Target, a bacterial CheW-like domain-containing protein: MNKFVVFQLEREQYAVPIEYVISIEKMVEPTIIPQMPDYMVGVVRIRGELVPVLDTRKLLYERPFEEMDKTRLVVTMAKDISVAFIVDEAKEILDIPEEAVKQVNMLAYQQTPYLVGVASLPERLIILMDPNRLFAHLEEADEIKEHIHSHQ

Starting minibinder: NPGGELTPGELERLRRVLRERDPELAEFLETLSREERRELAQFVRKYPGLPPPVLPIYMQVFFERVAKRRQ

Here is the predicted structure of the unmutated complex.
């Protein structure tokens, strides 16, 4: 069985494997860091660790998030950094069977390696995402990591 | 027109995104019958505003459905 955290961005549902997820937090006002890209909203301290907060809607839809009551931070763990992704709503933890999952083709994967598949369920399409690949794909990922590590 | 075909603008946007991101899907698009294009229009209009990285994933789902039906 494979468990995923399902979240909403705009009209679409996305899922990340639960093993990547540290926590789901209510939106808090991040501390702004000057001269960072516009998708980096700022930083927050979560469980003693400084964590960059990224505007996932800006990254995927090229428009900024709009904070609402259901807005959440999905906090993920990579090897050397935790990252908080702003989502419109954290919906559920869902067991997605392998037979429901279709892989993206090789060319699309090379261009957007963080979109790894789609789960086709009754009346639902859920896009499977690798949050570590999303962060690693960012042009400014190393700059963000350096700022975080130097201010821990 | 909920039952109509994709507008020329809608179709051209779809062609442009698929040619850039998934040429095999772009080729499959050109093989659709008139009835299959009407189904495509209905499918596309259920998901307005899909960003370019996501659009090919939804098209893959639709085209696989079409391909299975053709068998």
């Amino acid at each position: 069985m494979n468990k995923f955290v399902v979240f909403q961005l705009e009209r679409e549902q996305y899922a990340v494997p639960i093993e990547y997820v540290i926590s789901i937090e209510k939106m808090v006002e991040p501390t702004i860091i000057p001269q960072m890209p516009d998708y980096m909203v700022g930083v927050v301290r979560i469980r003693g660790e400084l964590v960059p907060v990224l505007d996932t809607r800006k990254l995927l839809y090229e428009r900024p998030f709009e904070e609402m009551d259901k807005t959440r931070l999905v906090v993920t763990m990579a090897k050397d950094i935790s990252v908080a992704f702003i989502v419109d709503e954290a919906k559920e933890i869902l067991d997605i069977p392998e037979e429901a999952v279709k892989q993206v083709n090789m060319l699309a994967y090379q261009q957007t390696p963080y979109l790894v598949g789609v789960a086709s369920l009754p009346e639902r399409l859920i896009i499977l995402m690798d949050p570590n690949r999303l962060f690693a794909h960012l042009e400014e990922a190393d700059e963000i990591k350096e700022h975080i590590h130097s201010h821990q | 027109n909920p039952g109509g075909e994709l507008t020329p603008g809608e179709l051209e946007r779809l062609r442009r995104v698929l040619r850039e991101r998934d040429p095999e899907l772009a080729e499959f698009l050109e093989t659709l019958s008139r009835e299959e294009r009407r189904e495509l229009a209905q499918f596309v209009r259920k998901y307005p505003g899909l960003p370019p990285p996501v659009l090919p994933i939804y098209m893959q789902v639709f085209f696989e459905r079409v391909a299975k039906r053709r068998q």

The site combines hydrophobic strand residues of the target (Y14, V118, L125, I127) with nearby helices, loops and charged side chains (R11, E12, K102). The binder meets it mainly through helix 4 and the preceding loop. All structures here are predictions, and computation also decides whether a substitution strengthens, weakens or maintains binding. Each step alters the running best, initially the starting design.

## Step 1

Q: Binder P23 rests on target L107, K46 grazes target R11, and Y58 lies against target E12, L125 and I127. What do P23→L, K46→M and Y58→F do?

A: The variant ranks worse. Neither L23 nor M46 holds a contact, and F58, lacking the hydroxyl, leaves target E12. Any of these losses could matter.

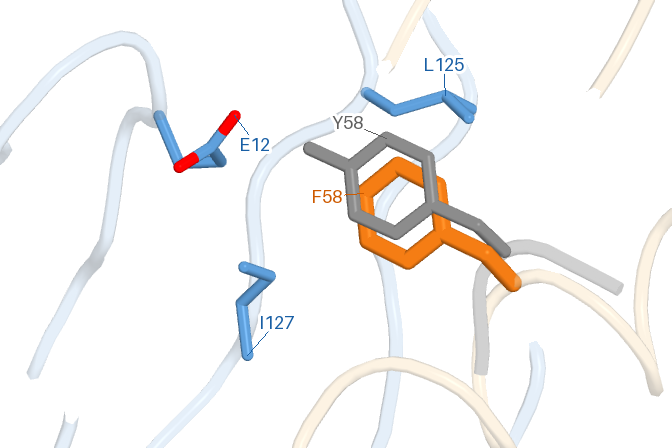
Y58→F beside target E12, L125 and I127, with the old side chain gray, the new one orange and target residues blue. Throughout, dashed lines are the polar contacts of just the one model drawn; the text follows the consensus of the predictions, so the two can differ.

## Step 2

Q: V54 in binder helix 4 sits against target Y14 and I127. How does V54→S fare?

A: It ranks far worse, and no reliable pose emerges. Serine is probably too small and polar for this hydrophobic patch.

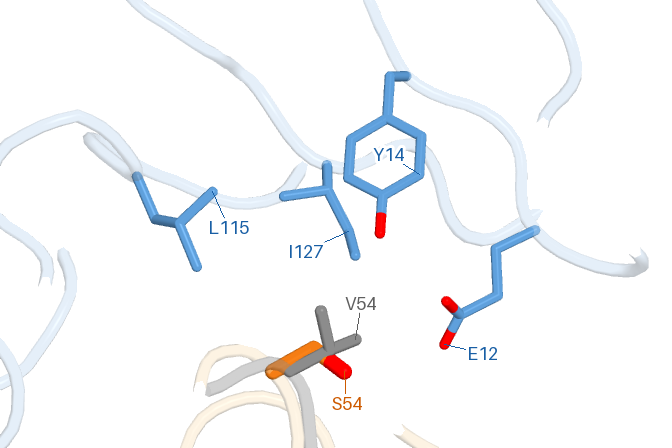
V54→S with target E12, Y14, L115 and I127.

## Step 3

Q: Binder E20 has a backbone hydrogen bond with target Q111, R21 brushes that region, and loop residue P51 meets target L60 and Y61. What follows E20→R, R21→Y and P51→N?

A: The set is computed to be unfavorable. R20 loses the bond, Y21 leans on target Q111, and N51 hydrogen-bonds to target E10, E12 and R63 but leaves L60. The polar bonds may not repay the loss of proline's packing and rigidity.

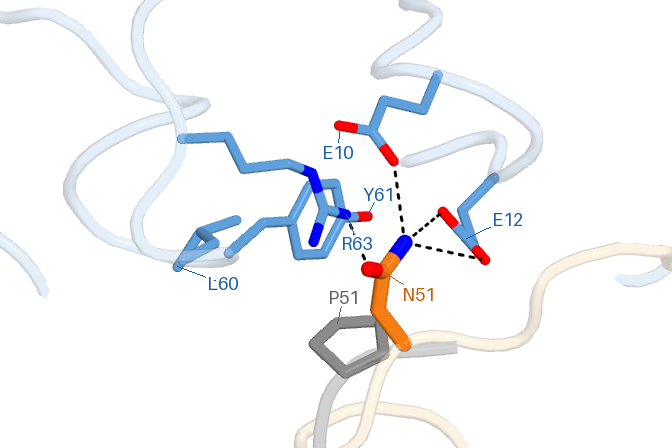
P51→N with target E10, E12, L60, Y61 and R63.

## Step 4

Q: Binder E20 bonds to target Q111, Y47 covers target L125, and E64 forms a salt bridge with target K102. What about E20→L, Y47→P and E64→G?

A: This ranks far worse, without a dependable pose. Lost packing, a lost charge pair or a disturbed backbone could each explain it.

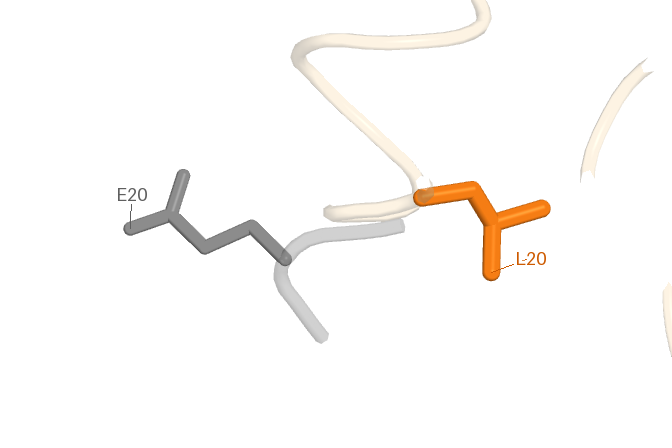
E20→L, laid onto the earlier design's pose.

## Step 5

Q: Binder P53, early in helix 4, touches target T112, while E20 and R21 adjoin target Q111. How do E20→A, R21→N and P53→H compare?

A: They rank about the same, so the running best stays. A20 loses contact, N21 grazes target A108, and H53 keeps target T112 while adding a backbone hydrogen bond with Y109. These positions seem tolerant, though effects could cancel.

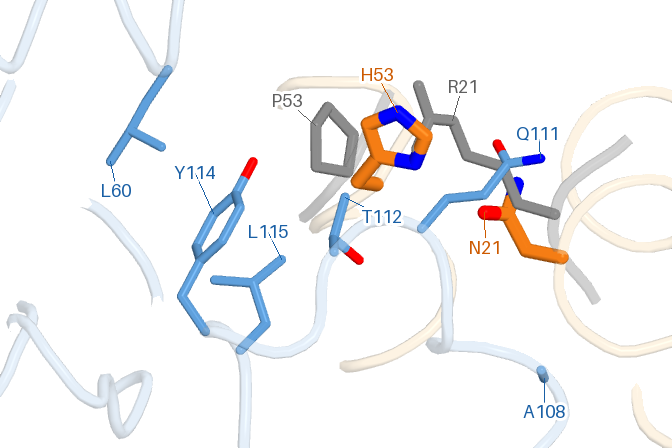
P53→H and R21→N near target A108, Q111 and T112.

## Step 6

Q: L14 in binder helix 1 has no lasting target contact. What does L14→I do?

A: It is computed to be neutral and is not kept. I14 also stays off the interface, and although binder Y47 slips from target L125, the similar side chain probably preserves the fold.

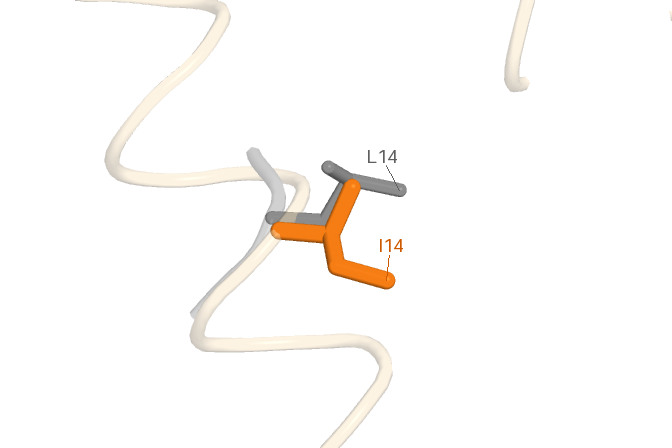
L14→I in the binder.

## Step 7

Q: Binder loop residue Y47 lies on target L125. What happens with Y47→P alone?

A: The design ranks far worse and cannot be placed reliably. Proline removes the aromatic ring and may distort the loop. This substitution could by itself account for step 4.

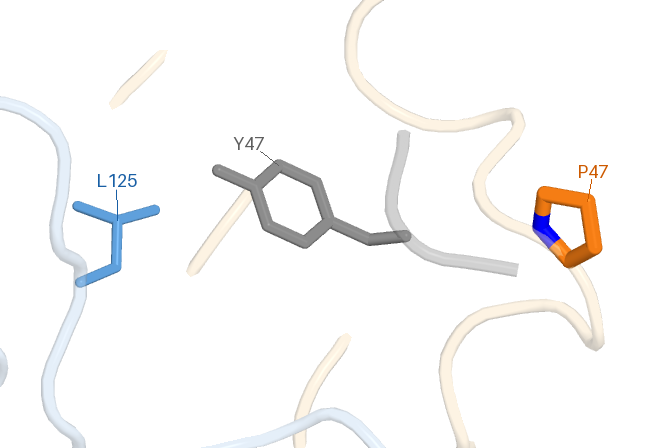
Y47→P, laid onto the earlier pose, with target L125.

## Step 8

Q: Binder P51 contacts target L60 and Y61, while Y58 and V61 together cover target E12, V118, L125 and I127. What comes of P51→A, Y58→D and V61→A?

A: The trio is computed to be strongly unfavorable, with no trustworthy pose. Shrinking side chains and putting a charge against hydrophobic strands probably dismantles the central packing.

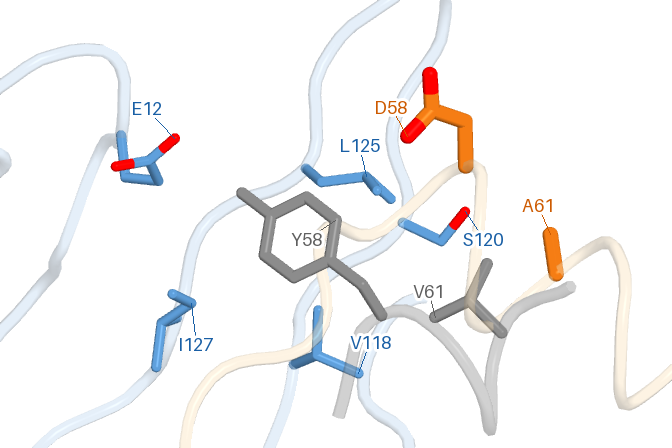
Y58→D and V61→A, laid onto the earlier pose, with target E12, V118, L125 and I127.

## Step 9

Q: Binder L25 and E27 in helix 2 and P52 in helix 4 make no persistent target contact. What results from L25→Q, E27→R and P52→A?

A: The variant ranks better and becomes the running best. The new residues also stay off the target, but binder P53, P56 and I57 gain contacts with target Y109, while binder E20 loses its bond. An indirect adjustment of helix 4 is plausible, though no single substitution can be credited.

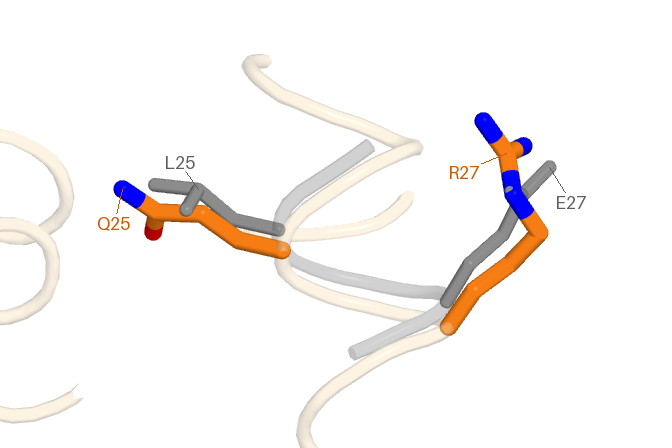
L25→Q and E27→R in the binder.

## Step 10

Q: Binder E24 and K46 skim target N105 and R11, respectively, and E64 pairs with target K102. How do E24→V, K46→Q and E64→F fare?

A: They rank far worse, leaving the pose uncertain. Phenylalanine cannot form the salt bridge, a likely contributor.

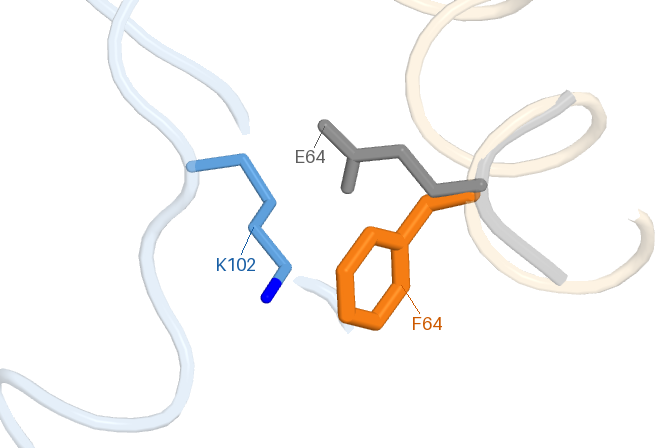
E64→F with target K102.

## Step 11

Q: E24 in binder helix 2 only brushes target N105. What does E24→D change?

A: The ranking is about level, and the substitution is not kept. The shorter aspartate retains the charge and gives up a contact that apparently matters little.

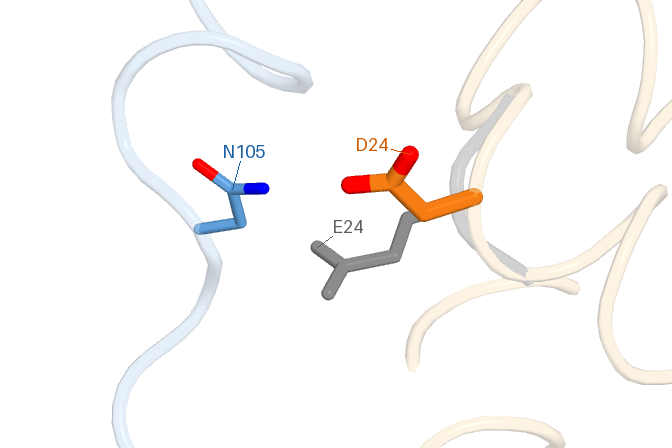
E24→D with target N105.

## Step 12

Q: E64 in binder helix 4 pairs with target K102. What is the effect of E64→Y alone?

A: It is computed to be strongly unfavorable. Tyrosine lies against target K102 but offers no negative charge, suggesting that packing cannot replace the salt bridge.

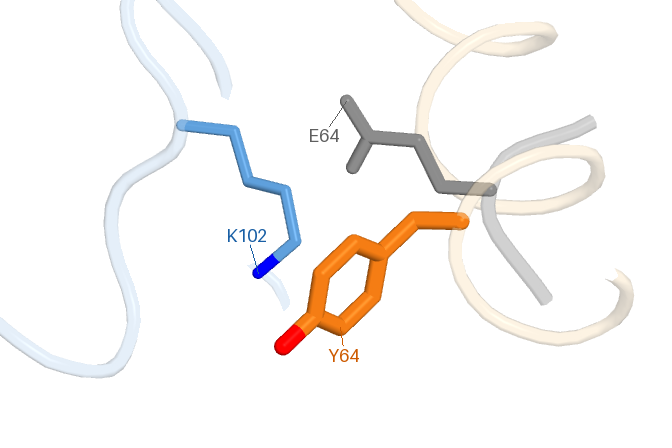
E64→Y with target K102.

## Step 13

Q: Binder loop residue L50 presses on target E12. Where does L50→A rank?

A: It ranks better and joins the running best. A50 only grazes target E12, binder I57 gains target I127, and binder D22 and P56 lose packing contacts. Removing hydrophobic bulk beside a charged residue may let helix 4 settle onto the strands.

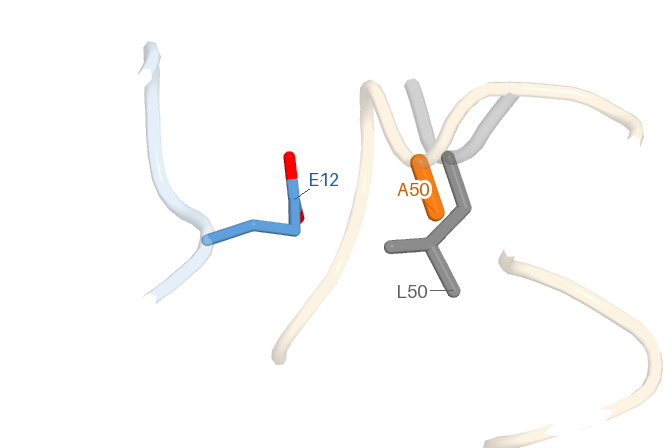
L50→A with target E12.

## Step 14

Q: Binder E20 again bonds to target Q111, P51 meets target L60 and Y61, and E64 pairs with target K102. What follows E20→M, P51→K and E64→W?

A: The result ranks far worse and has no convincing pose. Losing the salt bridge may suffice, and lysine is probably a poor match for the nonpolar neighbors of position 51.

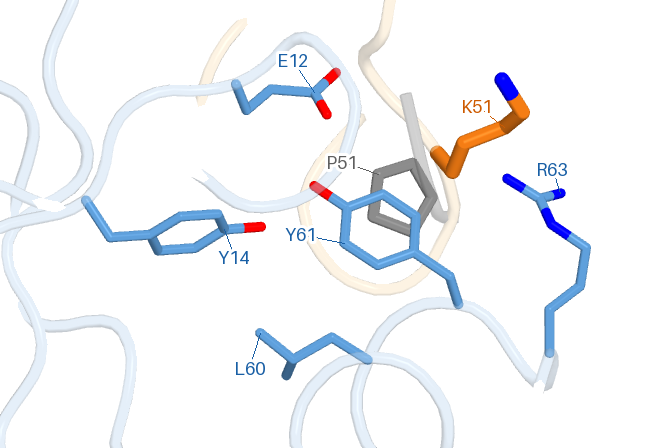
P51→K with target E12, Y14, L60, Y61 and R63.

## Step 15

Q: P56 in binder helix 4 now has no stable target contact. What about P56→A?

A: It is computed to be favorable and enters the running best. A56 makes no lasting contact either, but binder A50 and E64 gain packing against target E12 and K102, respectively. Alanine supplies the backbone NH that proline lacks, which likely steadies the helix.

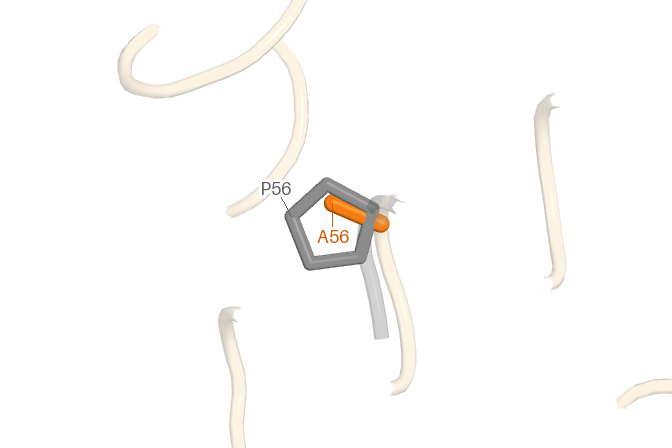
P56→A in the binder.

## Step 16

Q: Binder P23 touches target L107, K46 skims target R11, and V54 sits on target Y14 and I127. How do P23→I, K46→D and V54→K fare?

A: Together they rank far worse, and no credible complex is predicted. Lysine on the hydrophobic patch is a likely cause, given the sensitivity of position 54 in step 2.

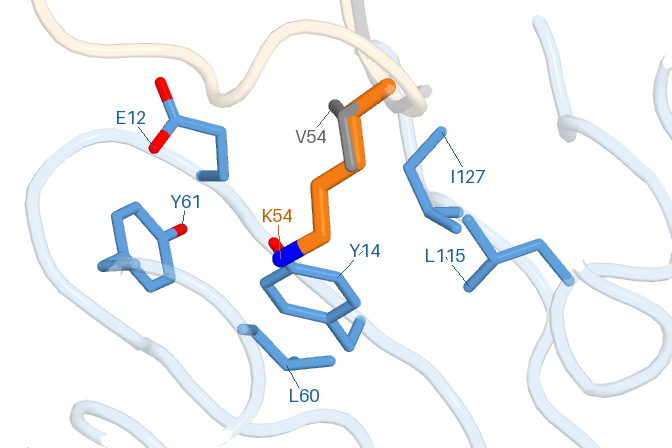
V54→K, laid onto the earlier pose, near target Y14, L115 and I127.

## Step 17

Q: F43 in binder helix 3 contacts target L125, A50 contacts target E12, and E64 pairs with target K102. What do F43→L, A50→S and E64→A do?

A: They are computed to be strongly unfavorable. S50 hydrogen-bonds to target E12, but L43 scarcely reaches target L125, binder V61 leaves it, and A64 loses contact. The lost salt bridge and packing probably outweigh the gains.

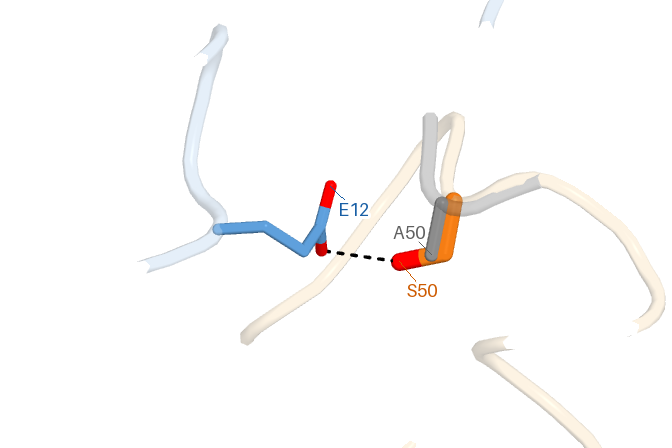
A50→S with target E12.

## Step 18

Q: R21 in binder helix 1 now hydrogen-bonds with target N105 and Q111. How does R21→Y compare?

A: It ranks about the same and is not carried forward. Tyrosine lies against target A108 and Q111, and this packing may offset the lost bonds.

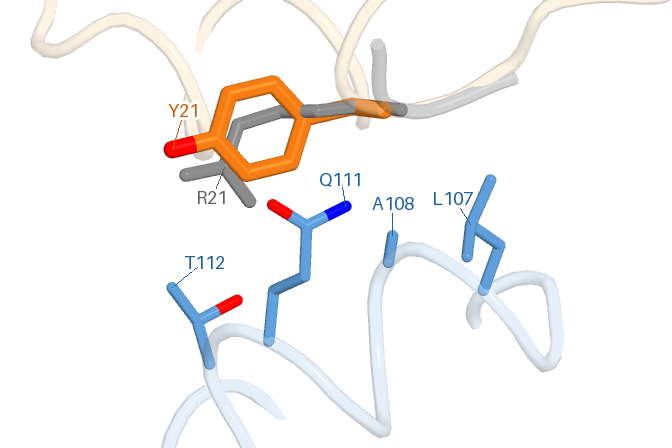
R21→Y with target L107, A108, Q111 and T112.

## Step 19

Q: Binder P48 rests on target R11, G49 grazes target Y61 and R63, and Y58 covers target E12, L125 and I127. What comes of P48→E, G49→W and Y58→S?

A: The variant ranks far worse. E48 gains a salt bridge with target R11, but W49 finds no steady partner and S58 hardly reaches target L125 and I127. Losing the ring at 58 is a plausible cause, as is a reshaped loop.

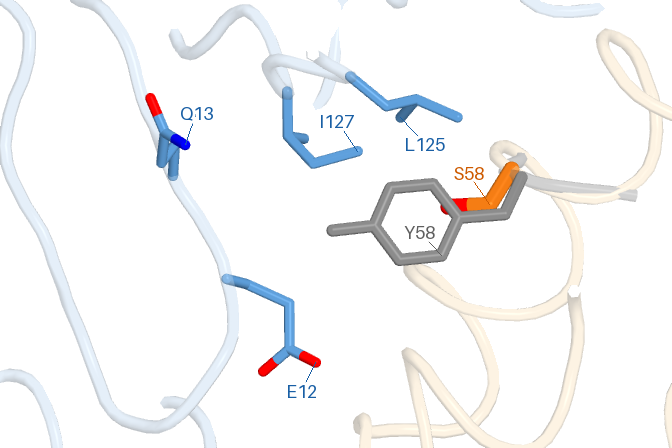
Y58→S with target E12, Q13, L125 and I127.

## What the target wants

The overall best design: NPGGELTPGELERLRRVLRERDPEQARFLETLSREERRELAQFVRKYPGAPAPVLAIYMQVFFERVAKRRQ

It carries L25→Q, E27→R, L50→A, P52→A and P56→A, ranks far better than the start, and has a confidently predicted interface.

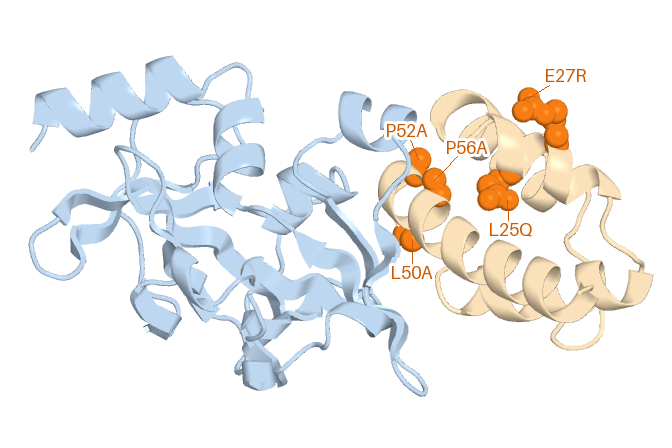
The final complex, with the target pale blue, the binder pale orange and side chains that differ from the start as orange spheres.

The predictions favor a hydrophobic face on binder helix 4, with V54, I57, an aromatic Y58 and V61 covering target Y14, V104, L115, V118, L125 and I127. They also favor an acidic residue at binder position 64, opposite target K102. In the binder loop, they favor tyrosine at 47, a small alanine at 50 and probably proline at 51, which is only changed alongside other positions. Binder R21, Q60 and R65 add surrounding hydrogen bonds, though position 21 also accepts tyrosine.

The computed gains come from positions beside or away from the main contacts, including trimming position 50 and removing a proline within helix 4. The predictions argue against polar residues at 54, proline at 47, small or charged residues at 58, and any loss of the charge at 64.